Student: The target is a ribbon-helix-helix domain-containing protein from Alphaproteobacteria: MTRPTPIPDAGEANGAQAMRKRSVVIAGHRTSVSLETAFWAGLKEIAEQRGLSVNRLVETIDAARGTNLSSAIRVFVLQCYKGETAKN

The starting nanobody, numbered sequentially along its chain, is: DVQLVESGGGLVQPGGSLRLSCAASGRTDNIALIGWFRQAPGKAREFVVAIFSDGITLDAVSLEGRFTISRDNAKNTVYLQINSLRPEDTAVYYCASLSKDSEDDSDGDDLFDYWGQGTLVTVSS

Backbone model:
């Protein structure tokens, strides 16, 4: 069984669509956020590149959002990767 | 440690425009995110817009794109351009920054680490 790299494997692609529920603290309140594993991974990468924890990044996105938090996070992740692609 | 100083507030008429400035000093290389909040009389402080060190912005959707952040790295200054001003935009506007590697263990604390003293914008009809 071979795994393609650097692109996520077929098994990881199935796992990448798996919903994961994680707890975050926003304004002192614990809340649950459900995202596909691929979006959690993207969010973690974005946070690391900017010197932030995932929780801090989510708090910032929450402060700006006009839609539900999961949708706002997905849009933000897309925005960041579009910017990186445009640069190179 | 970061110090932030706002300027540019004042009295404007509805429909007008105004540009606020925030001069940053100190450990400015440690800033992950810098932006603007506002607090109207009798209301909670609300997020307006912020910019990451790589130029990606976060804009409060409720403000309908009337607020634009920009940055002059040579001067360590961020700007807030406010267009189509409305009476409800009357508020004290605060510059704030979030440091890299800040801790997330605060209960109910402000998200941002450093705050300016604020600059008053009054929109009168």
């Amino acid at each position: 069984m071979t795994r393609p790299t650097p692109i996520p494997d077929a098994g990881e692609a199935n796992g990448a669509q798996a919903m994961r529920k994680r707890s975050v603290v926003i304004a002192g309140h614990r809340t649950s956020v459900s995202l596909e594993t691929a979006f959690w991974a993207g969010l973690k990468e974005i946070a690391e590149q900017r010197g932030l924890s995932v929780n801090r990044l989510v708090e910032t996105i929450d402060a700006a959002r006009g839609t539900n938090l999961s949708s706002a996070i997905r849009v933000f992740v897309l925005q960041c990767y579009k910017g990186e692609t445009a640069k190179n | 440690d970061v110090q932030l100083v706002e300027s540019g507030g004042g009295l404007v008429q509805p429909g007008g425009s105004l540009r606020l400035s925030c001069a940053a000093s100190g450990r400015t290389d440690n800033i992950a995110l810098i932006g603007w909040f506002r607090q109207a009389p009798g209301k909670a402080r609300e997020f307006v817009v912020a910019i990451f060190s790589d130029g990606i912005t976060l804009d409060a959707v409720s403000l309908e794109g009337r607020f634009t952040i920009s940055r002059d790295n040579a001067k360590n200054t961020v700007y807030l351009q406010i267009n189509s001003l409305r009476p409800e935009d009357t508020a004290v506007y605060y510059c704030a920054s979030l440091s890299k590697d800040s801790e997330d263990d605060s209960d109910g604390d402000d998200l941002f680490d450093y705050w300016g003293q604020g600059t008053l914008v009054t929109v009168s009809s």

Tutor: Nothing here has been made or tested; all structures and binding effects are predictions.

Student: Does A32K/D54R/G108F raise, lower or preserve binding?

Tutor: It lowers predicted binding sharply, leaving no reliable pose. In the parent sequence, Ala32 in CDR1 rests against target Leu52, Asp54 in CDR2 forms a salt bridge with target Arg50, and Gly108 in CDR3 grazes target Ala27 and Gly28. An arginine facing Arg50 could turn attraction into repulsion, though the other mutations add bulk that may also hurt.

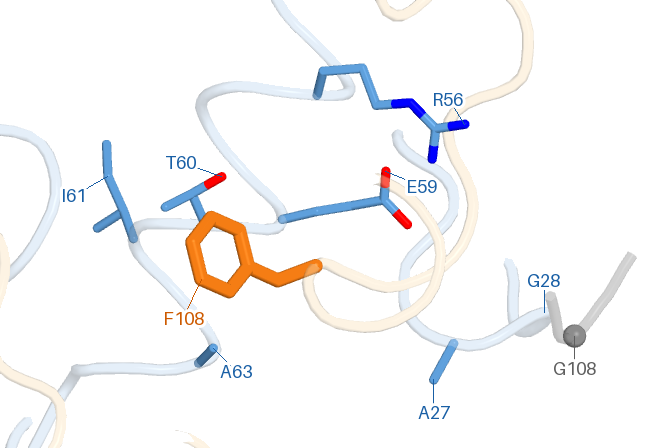
G108F overlaid on the parent pose near target Ala27, Gly28 and Glu59, with the old residue gray, the new one orange and target residues blue. Throughout, dashed lines are the polar contacts of just the one model drawn; some don't hold up in repeat predictions, and the text doesn't count them.

Student: Would you keep L58V/D59N/L111I or drop it?

Tutor: Drop it; predicted binding suffers badly, and no convincing pose emerges. Binder Leu58 lies against target Thr60, Ala64 and Phe76, and binder Leu111 against target Arg56, Glu59 and Thr60, while binder Asp59 only brushes the target. Valine and isoleucine branch closer to the backbone than leucine, so they may fit poorly despite being hydrophobic.

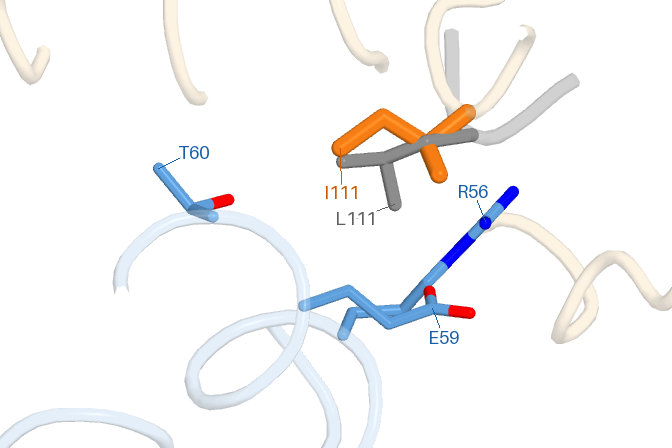
L111I beside target Arg56, Glu59 and Thr60.

Student: Is L58Y/D107S/L111Y a stronger binder than the parent sequence, or a weaker one?

Tutor: A far weaker one, by prediction. Binder Tyr58 keeps the leucine's partners and adds target Ile61. Binder Tyr111 meets target Ala27, Glu59 and Ala63 and makes a backbone hydrogen bond with Arg56, while Ser107 loses the aspartate's faint contact. These contacts don't explain the loss, though the rings may be too bulky.

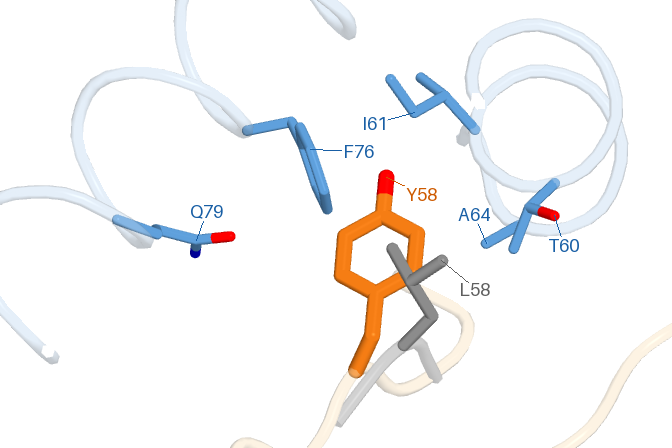
L58Y among target Thr60, Ile61, Ala64 and Phe76.

Student: Will the target be bound less tightly after I56F?

Tutor: No, more tightly, the prediction says. Ile56 in CDR2 reaches only target Cys80, whereas phenylalanine also lies against target Arg50, Phe76 and Gln79. Binder Phe52 gains contact with target Leu52 too. The broad ring probably covers helical surface that isoleucine leaves exposed. This becomes the parent sequence.

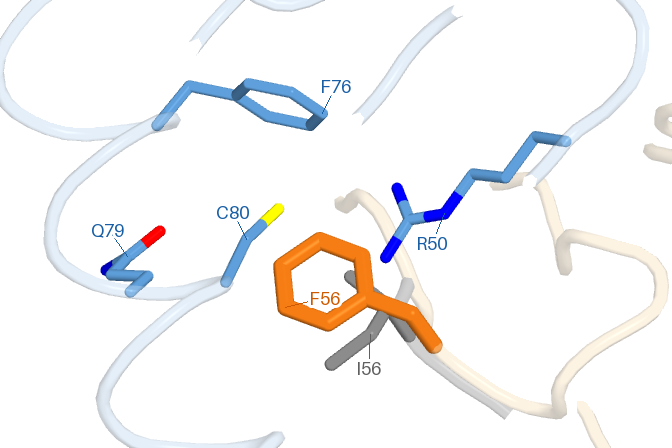
I56F with target Arg50, Phe76, Gln79 and Cys80.

Student: Is L98Q better, worse or the same for binding?

Tutor: About the same, as modelled. This CDR3 position trades hydrophobic contact with target Leu52 for a hydrogen bond to target Thr60, while binder Leu33 shifts from Thr60 to Leu52. Gains and losses seem to cancel, and the parent sequence stays.

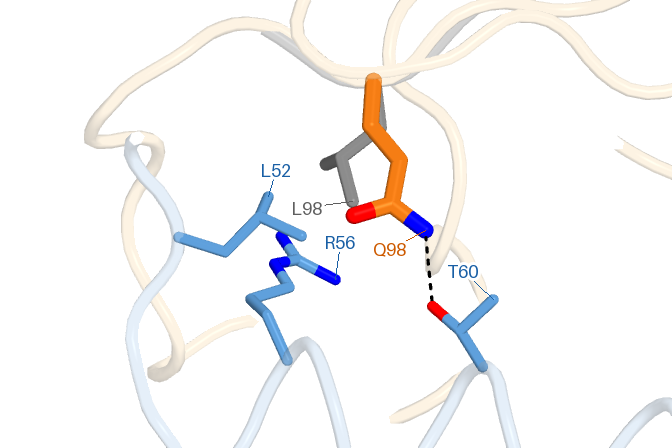
L98Q near target Leu52, Arg56 and Thr60.

Student: What does D101N do to binding?

Tutor: It preserves predicted binding. This CDR3 residue hydrogen-bonds to target Gly51 backbone to backbone, which asparagine does just as aspartate does. The charge appears dispensable, but the mutation isn't adopted at this step.

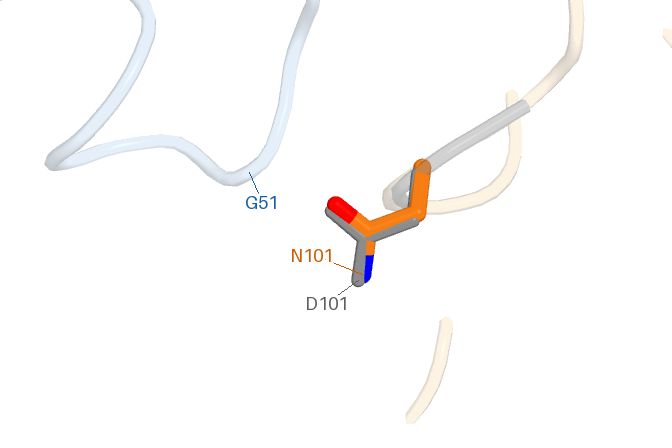
D101N beside target Gly51.

Student: Keep or drop F52S/L58P/D104S?

Tutor: Drop it; predicted binding collapses, with no trustworthy pose. Binder Phe52 normally nestles among target Arg50, Leu52, Leu57 and Phe76, a largely nonpolar patch that serine can hardly cover. Proline may distort CDR2 at position 58, and binder Asp104 had contacted target Ser53 and Asn55. Any of these could contribute.

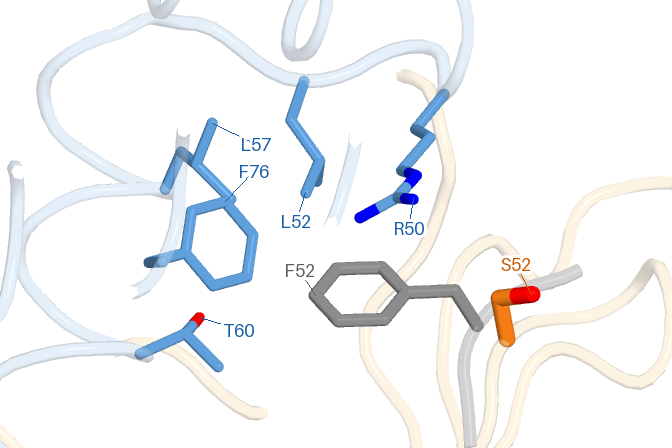
F52S overlaid on the parent pose, with target Arg50, Leu52, Leu57 and Phe76.

Student: Is D101N/D107S/D109P stronger or weaker?

Tutor: Neither; it is expected to bind equivalently. Binder Asn101 retains the bond to target Gly51, Ser107 hydrogen-bonds to target Arg56, and Pro109 skims target Ala27, while binder Lys100 slips off Gly51. CDR3 seems able to spare these acidic groups. The parent sequence is unchanged.

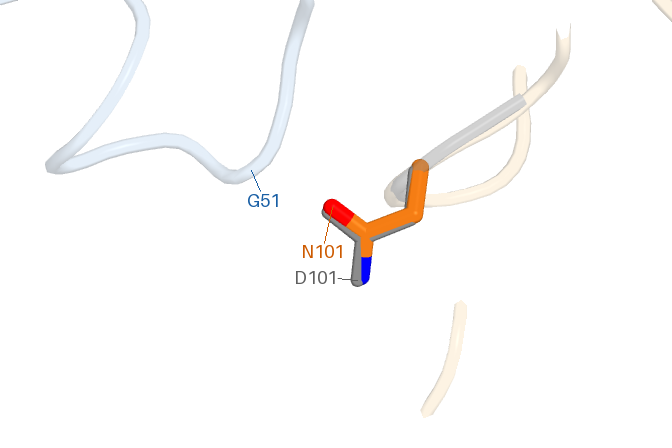
D101N next to target Gly51.

Student: Will binding be looser after F56E/S99G/L111Y?

Tutor: Yes, looser in the prediction. Binder Glu56 keeps target Arg50 and forms a salt bridge with target Lys87, but abandons Phe76, Gln79 and Cys80. Binder Tyr111 stays against target Glu59. With Gly99 nearby, binder Asp101 loses its bond to target Gly51. The salt bridge probably cannot repay the lost ring, though that mutation isn't isolated here.

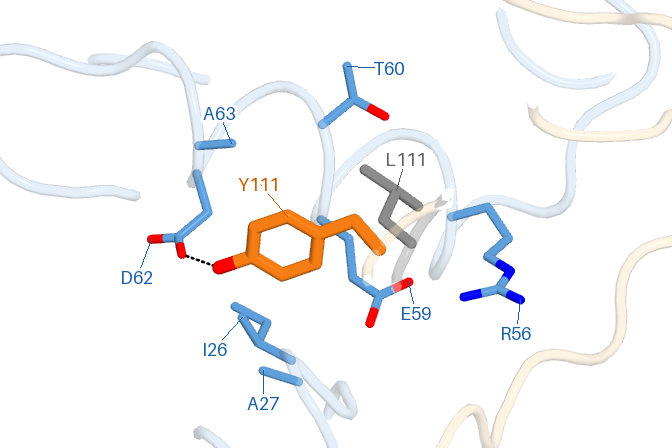
L111Y near target Ala27, Arg56, Glu59 and Ala63.

Student: How does L98Q/S99I/D107S compare with the parent sequence?

Tutor: It is predicted to bind better, and it is carried forward. Binder Gln98 now hydrogen-bonds to target Thr60 while retaining target Leu52. Ile99 lightly touches target Gly51, Leu52 and Arg56, and Ser107 has no lasting partner. Binder Asp113 gains a salt bridge with Arg56, and Leu111 replaces Glu103 in making a backbone hydrogen bond to it. Since L98Q alone is neutral, the gain seems to need its companions, perhaps to reposition CDR3.

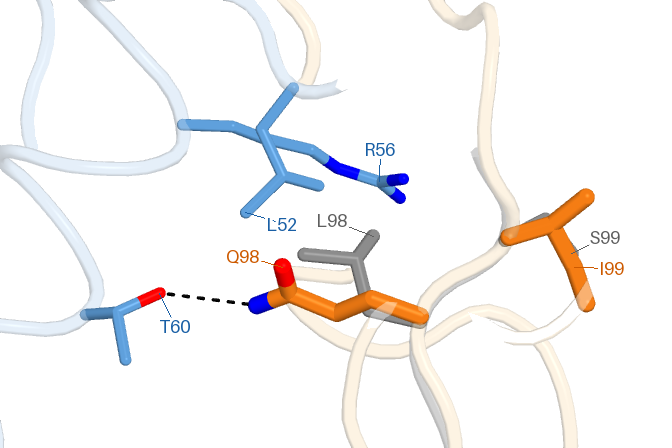
L98Q and S99I with target Leu52, Arg56 and Thr60.

Student: Does A32V/S102D/S107I raise, lower or preserve binding?

Tutor: It lowers it, computationally. Binder Val32 stays against target Leu52 and Ile107 finds target Val25, but Asp102 loses the serine's hydrogen bond to target Arg56. An acid near an arginine evidently doesn't guarantee a salt bridge. Which mutation costs most is unclear.

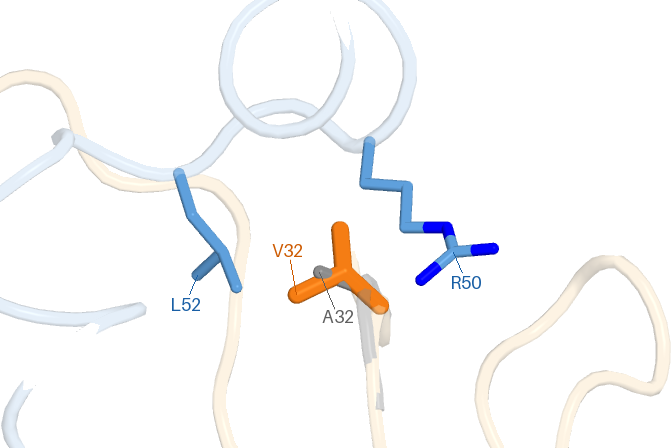
A32V near target Arg50 and Leu52.

Student: Would you keep N30S/D101N/F112Y?

Tutor: Keep it; predicted binding improves, making this the parent sequence. Binder position 30 has no persistent contact before or after, Asn101 holds target Gly51 as before, and Tyr112 grazes target Thr60 where phenylalanine grazed Arg56. Binder Leu111 settles against Arg56, but Ser102 loses its bond there and Gln98 leaves target Leu52. The contacts offer no clear explanation for the gain.

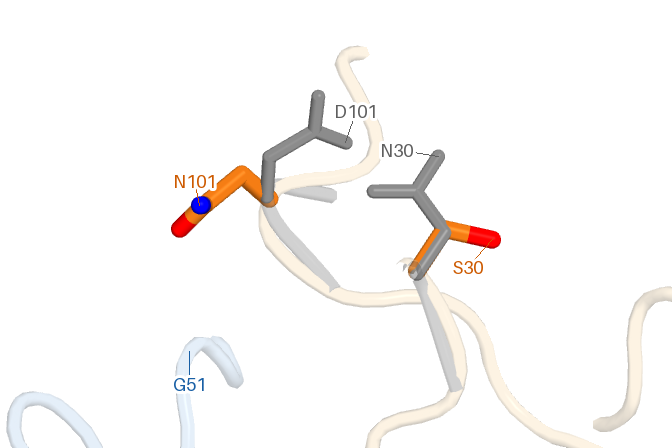
D101N and N30S, shown with target Gly51.

Student: Is D54Y/D110L/Y112W a stronger binder or a weaker one?

Tutor: A much weaker one, as computed. Binder Tyr54 still lies against target Arg50 but cannot form the salt bridge. Binder Leu110 and Trp112 remain marginal contacts, with target Arg56 and Thr60 respectively. The lost charge pair is the likeliest cause, consistent with the step containing D54R.

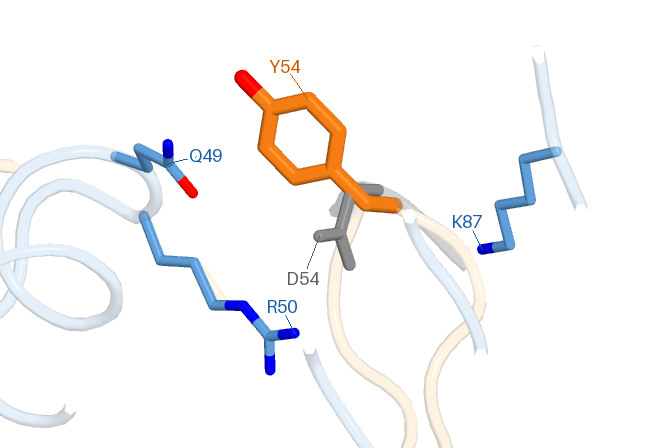
D54Y near target Gln49, Arg50 and Lys87.

Student: Will the target be held less tightly after F52R/D54Q/G108L?

Tutor: Yes, far less tightly by prediction, and no dependable pose is found. Binder Arg52 would put a positive charge by target Leu57 and Phe76, close to Arg50, while Gln54 removes the countercharge. Binder Gly108 makes a backbone hydrogen bond with target Glu59 in this parent, which a bulky leucine might disturb.

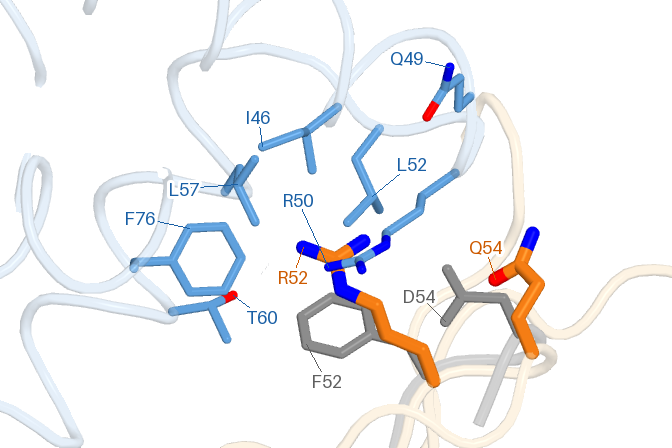
F52R and D54Q overlaid on the parent pose, with target Arg50, Leu52, Leu57 and Phe76.

Student: Is N101T better, worse or the same?

Tutor: Essentially the same in the prediction, so Asn101 stays. Threonine keeps the backbone bond to target Gly51, and both it and binder Gln98 pick up contact with target Leu52, without evident benefit. Aspartate, asparagine and threonine all serve, suggesting the backbone does the work.

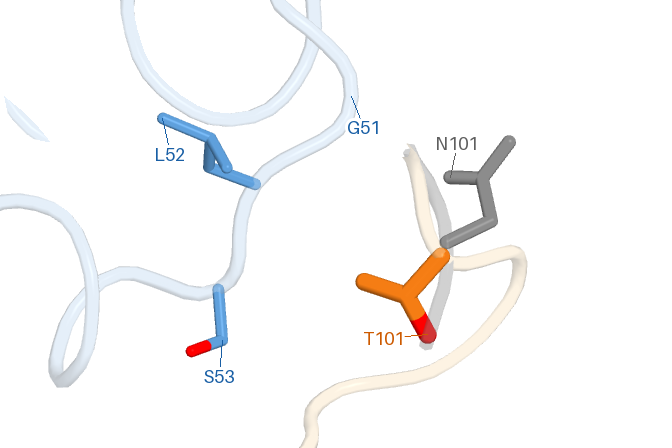
N101T beside target Gly51, Leu52 and Ser53.

Student: What does Q98R/K100Q/L111H do to binding?

Tutor: It greatly lowers predicted binding, and the nanobody docks differently. Binder Arg98 gives up glutamine's bond to target Thr60 and moves to target Ala27, which Gln100 also brushes after leaving Gly51. Binder His111 trades target Arg56 and Glu59 for Asp62 and Arg65. Perhaps a positive charge at 98 is unwelcome near target Arg56, but all these CDR3 contacts change together.

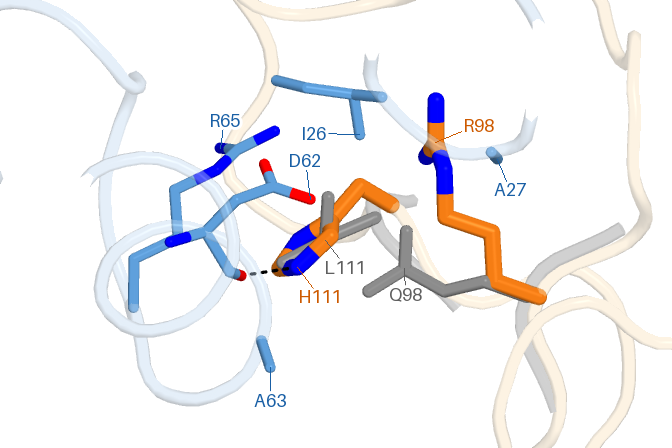
L111H and Q98R near target Ala27, Asp62 and Arg65, with the parent overlaid on the variant's pose.

Student: Keep or drop S107A/D110T/D113E?

Tutor: Either way; predicted binding hardly shifts, so the parent sequence stands. Binder Ala107 loses the hydrogen bond that serine makes to target Glu59 in this parent, Thr110 remains peripheral, and Glu113 preserves the salt bridge with target Arg56. That serine bond appears expendable, and either acid seems to suit 113.

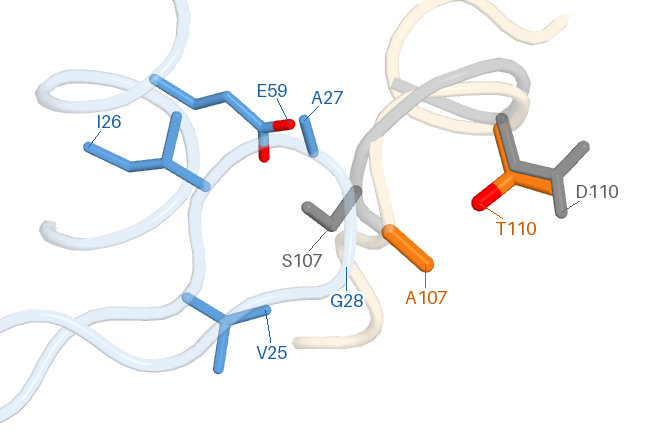
S107A and D110T near target Ala27, Gly28 and Glu59.

Student: Which design is best overall?

Tutor: The one carrying N30S/I56F/L98Q/S99I/D101N/D107S/F112Y, which has a confidently modelled interface and is predicted to bind far better than the start: DVQLVESGGGLVQPGGSLRLSCAASGRTDSIALIGWFRQAPGKAREFVVAIFSDGFTLDAVSLEGRFTISRDNAKNTVYLQINSLRPEDTAVYYCASQIKNSEDDSSGDDLYDYWGQGTLVTVSS

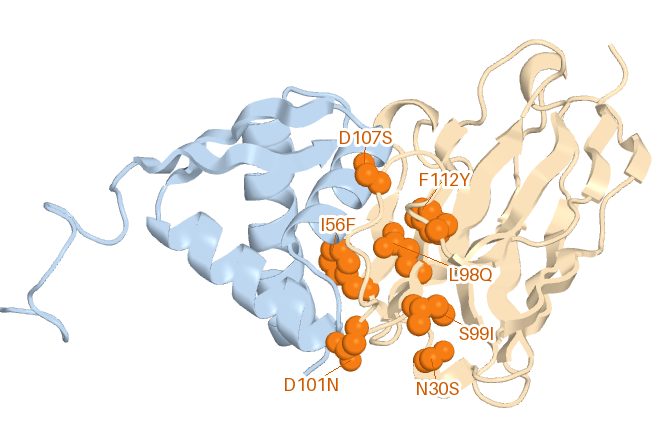
The final complex, with the target pale blue, the binder pale orange and the mutated side chains as orange spheres.

Student: What does this target want from a binder?

Tutor: The predictions favor a hydrophobic CDR2 with a well-placed acid. Binder Phe52 and Phe56 cover the patch around target Arg50 and Phe76, Leu58 fits against target Thr60 and Ala64, and Asp54 pairs with Arg50. Only Phe56 has a gain of its own demonstrated; the others are inferred from combined mutations. Binder Ala32 and Leu33 rest on target Leu52, and framework residues Phe47 and Val61 meet target Ala64.

In CDR3, they favor a backbone at 101 that reaches target Gly51, leucine at 111 against target Arg56 and Glu59, and an acid at 113 for Arg56. Glutamine at 98 can bond to target Thr60, and glycine at 108 to Glu59.

They argue against removing the acid at 54, replacing the rings at 52 or 56 with polar or charged groups, and reshaping the leucines at 58 and 111, even when the replacement makes new contacts.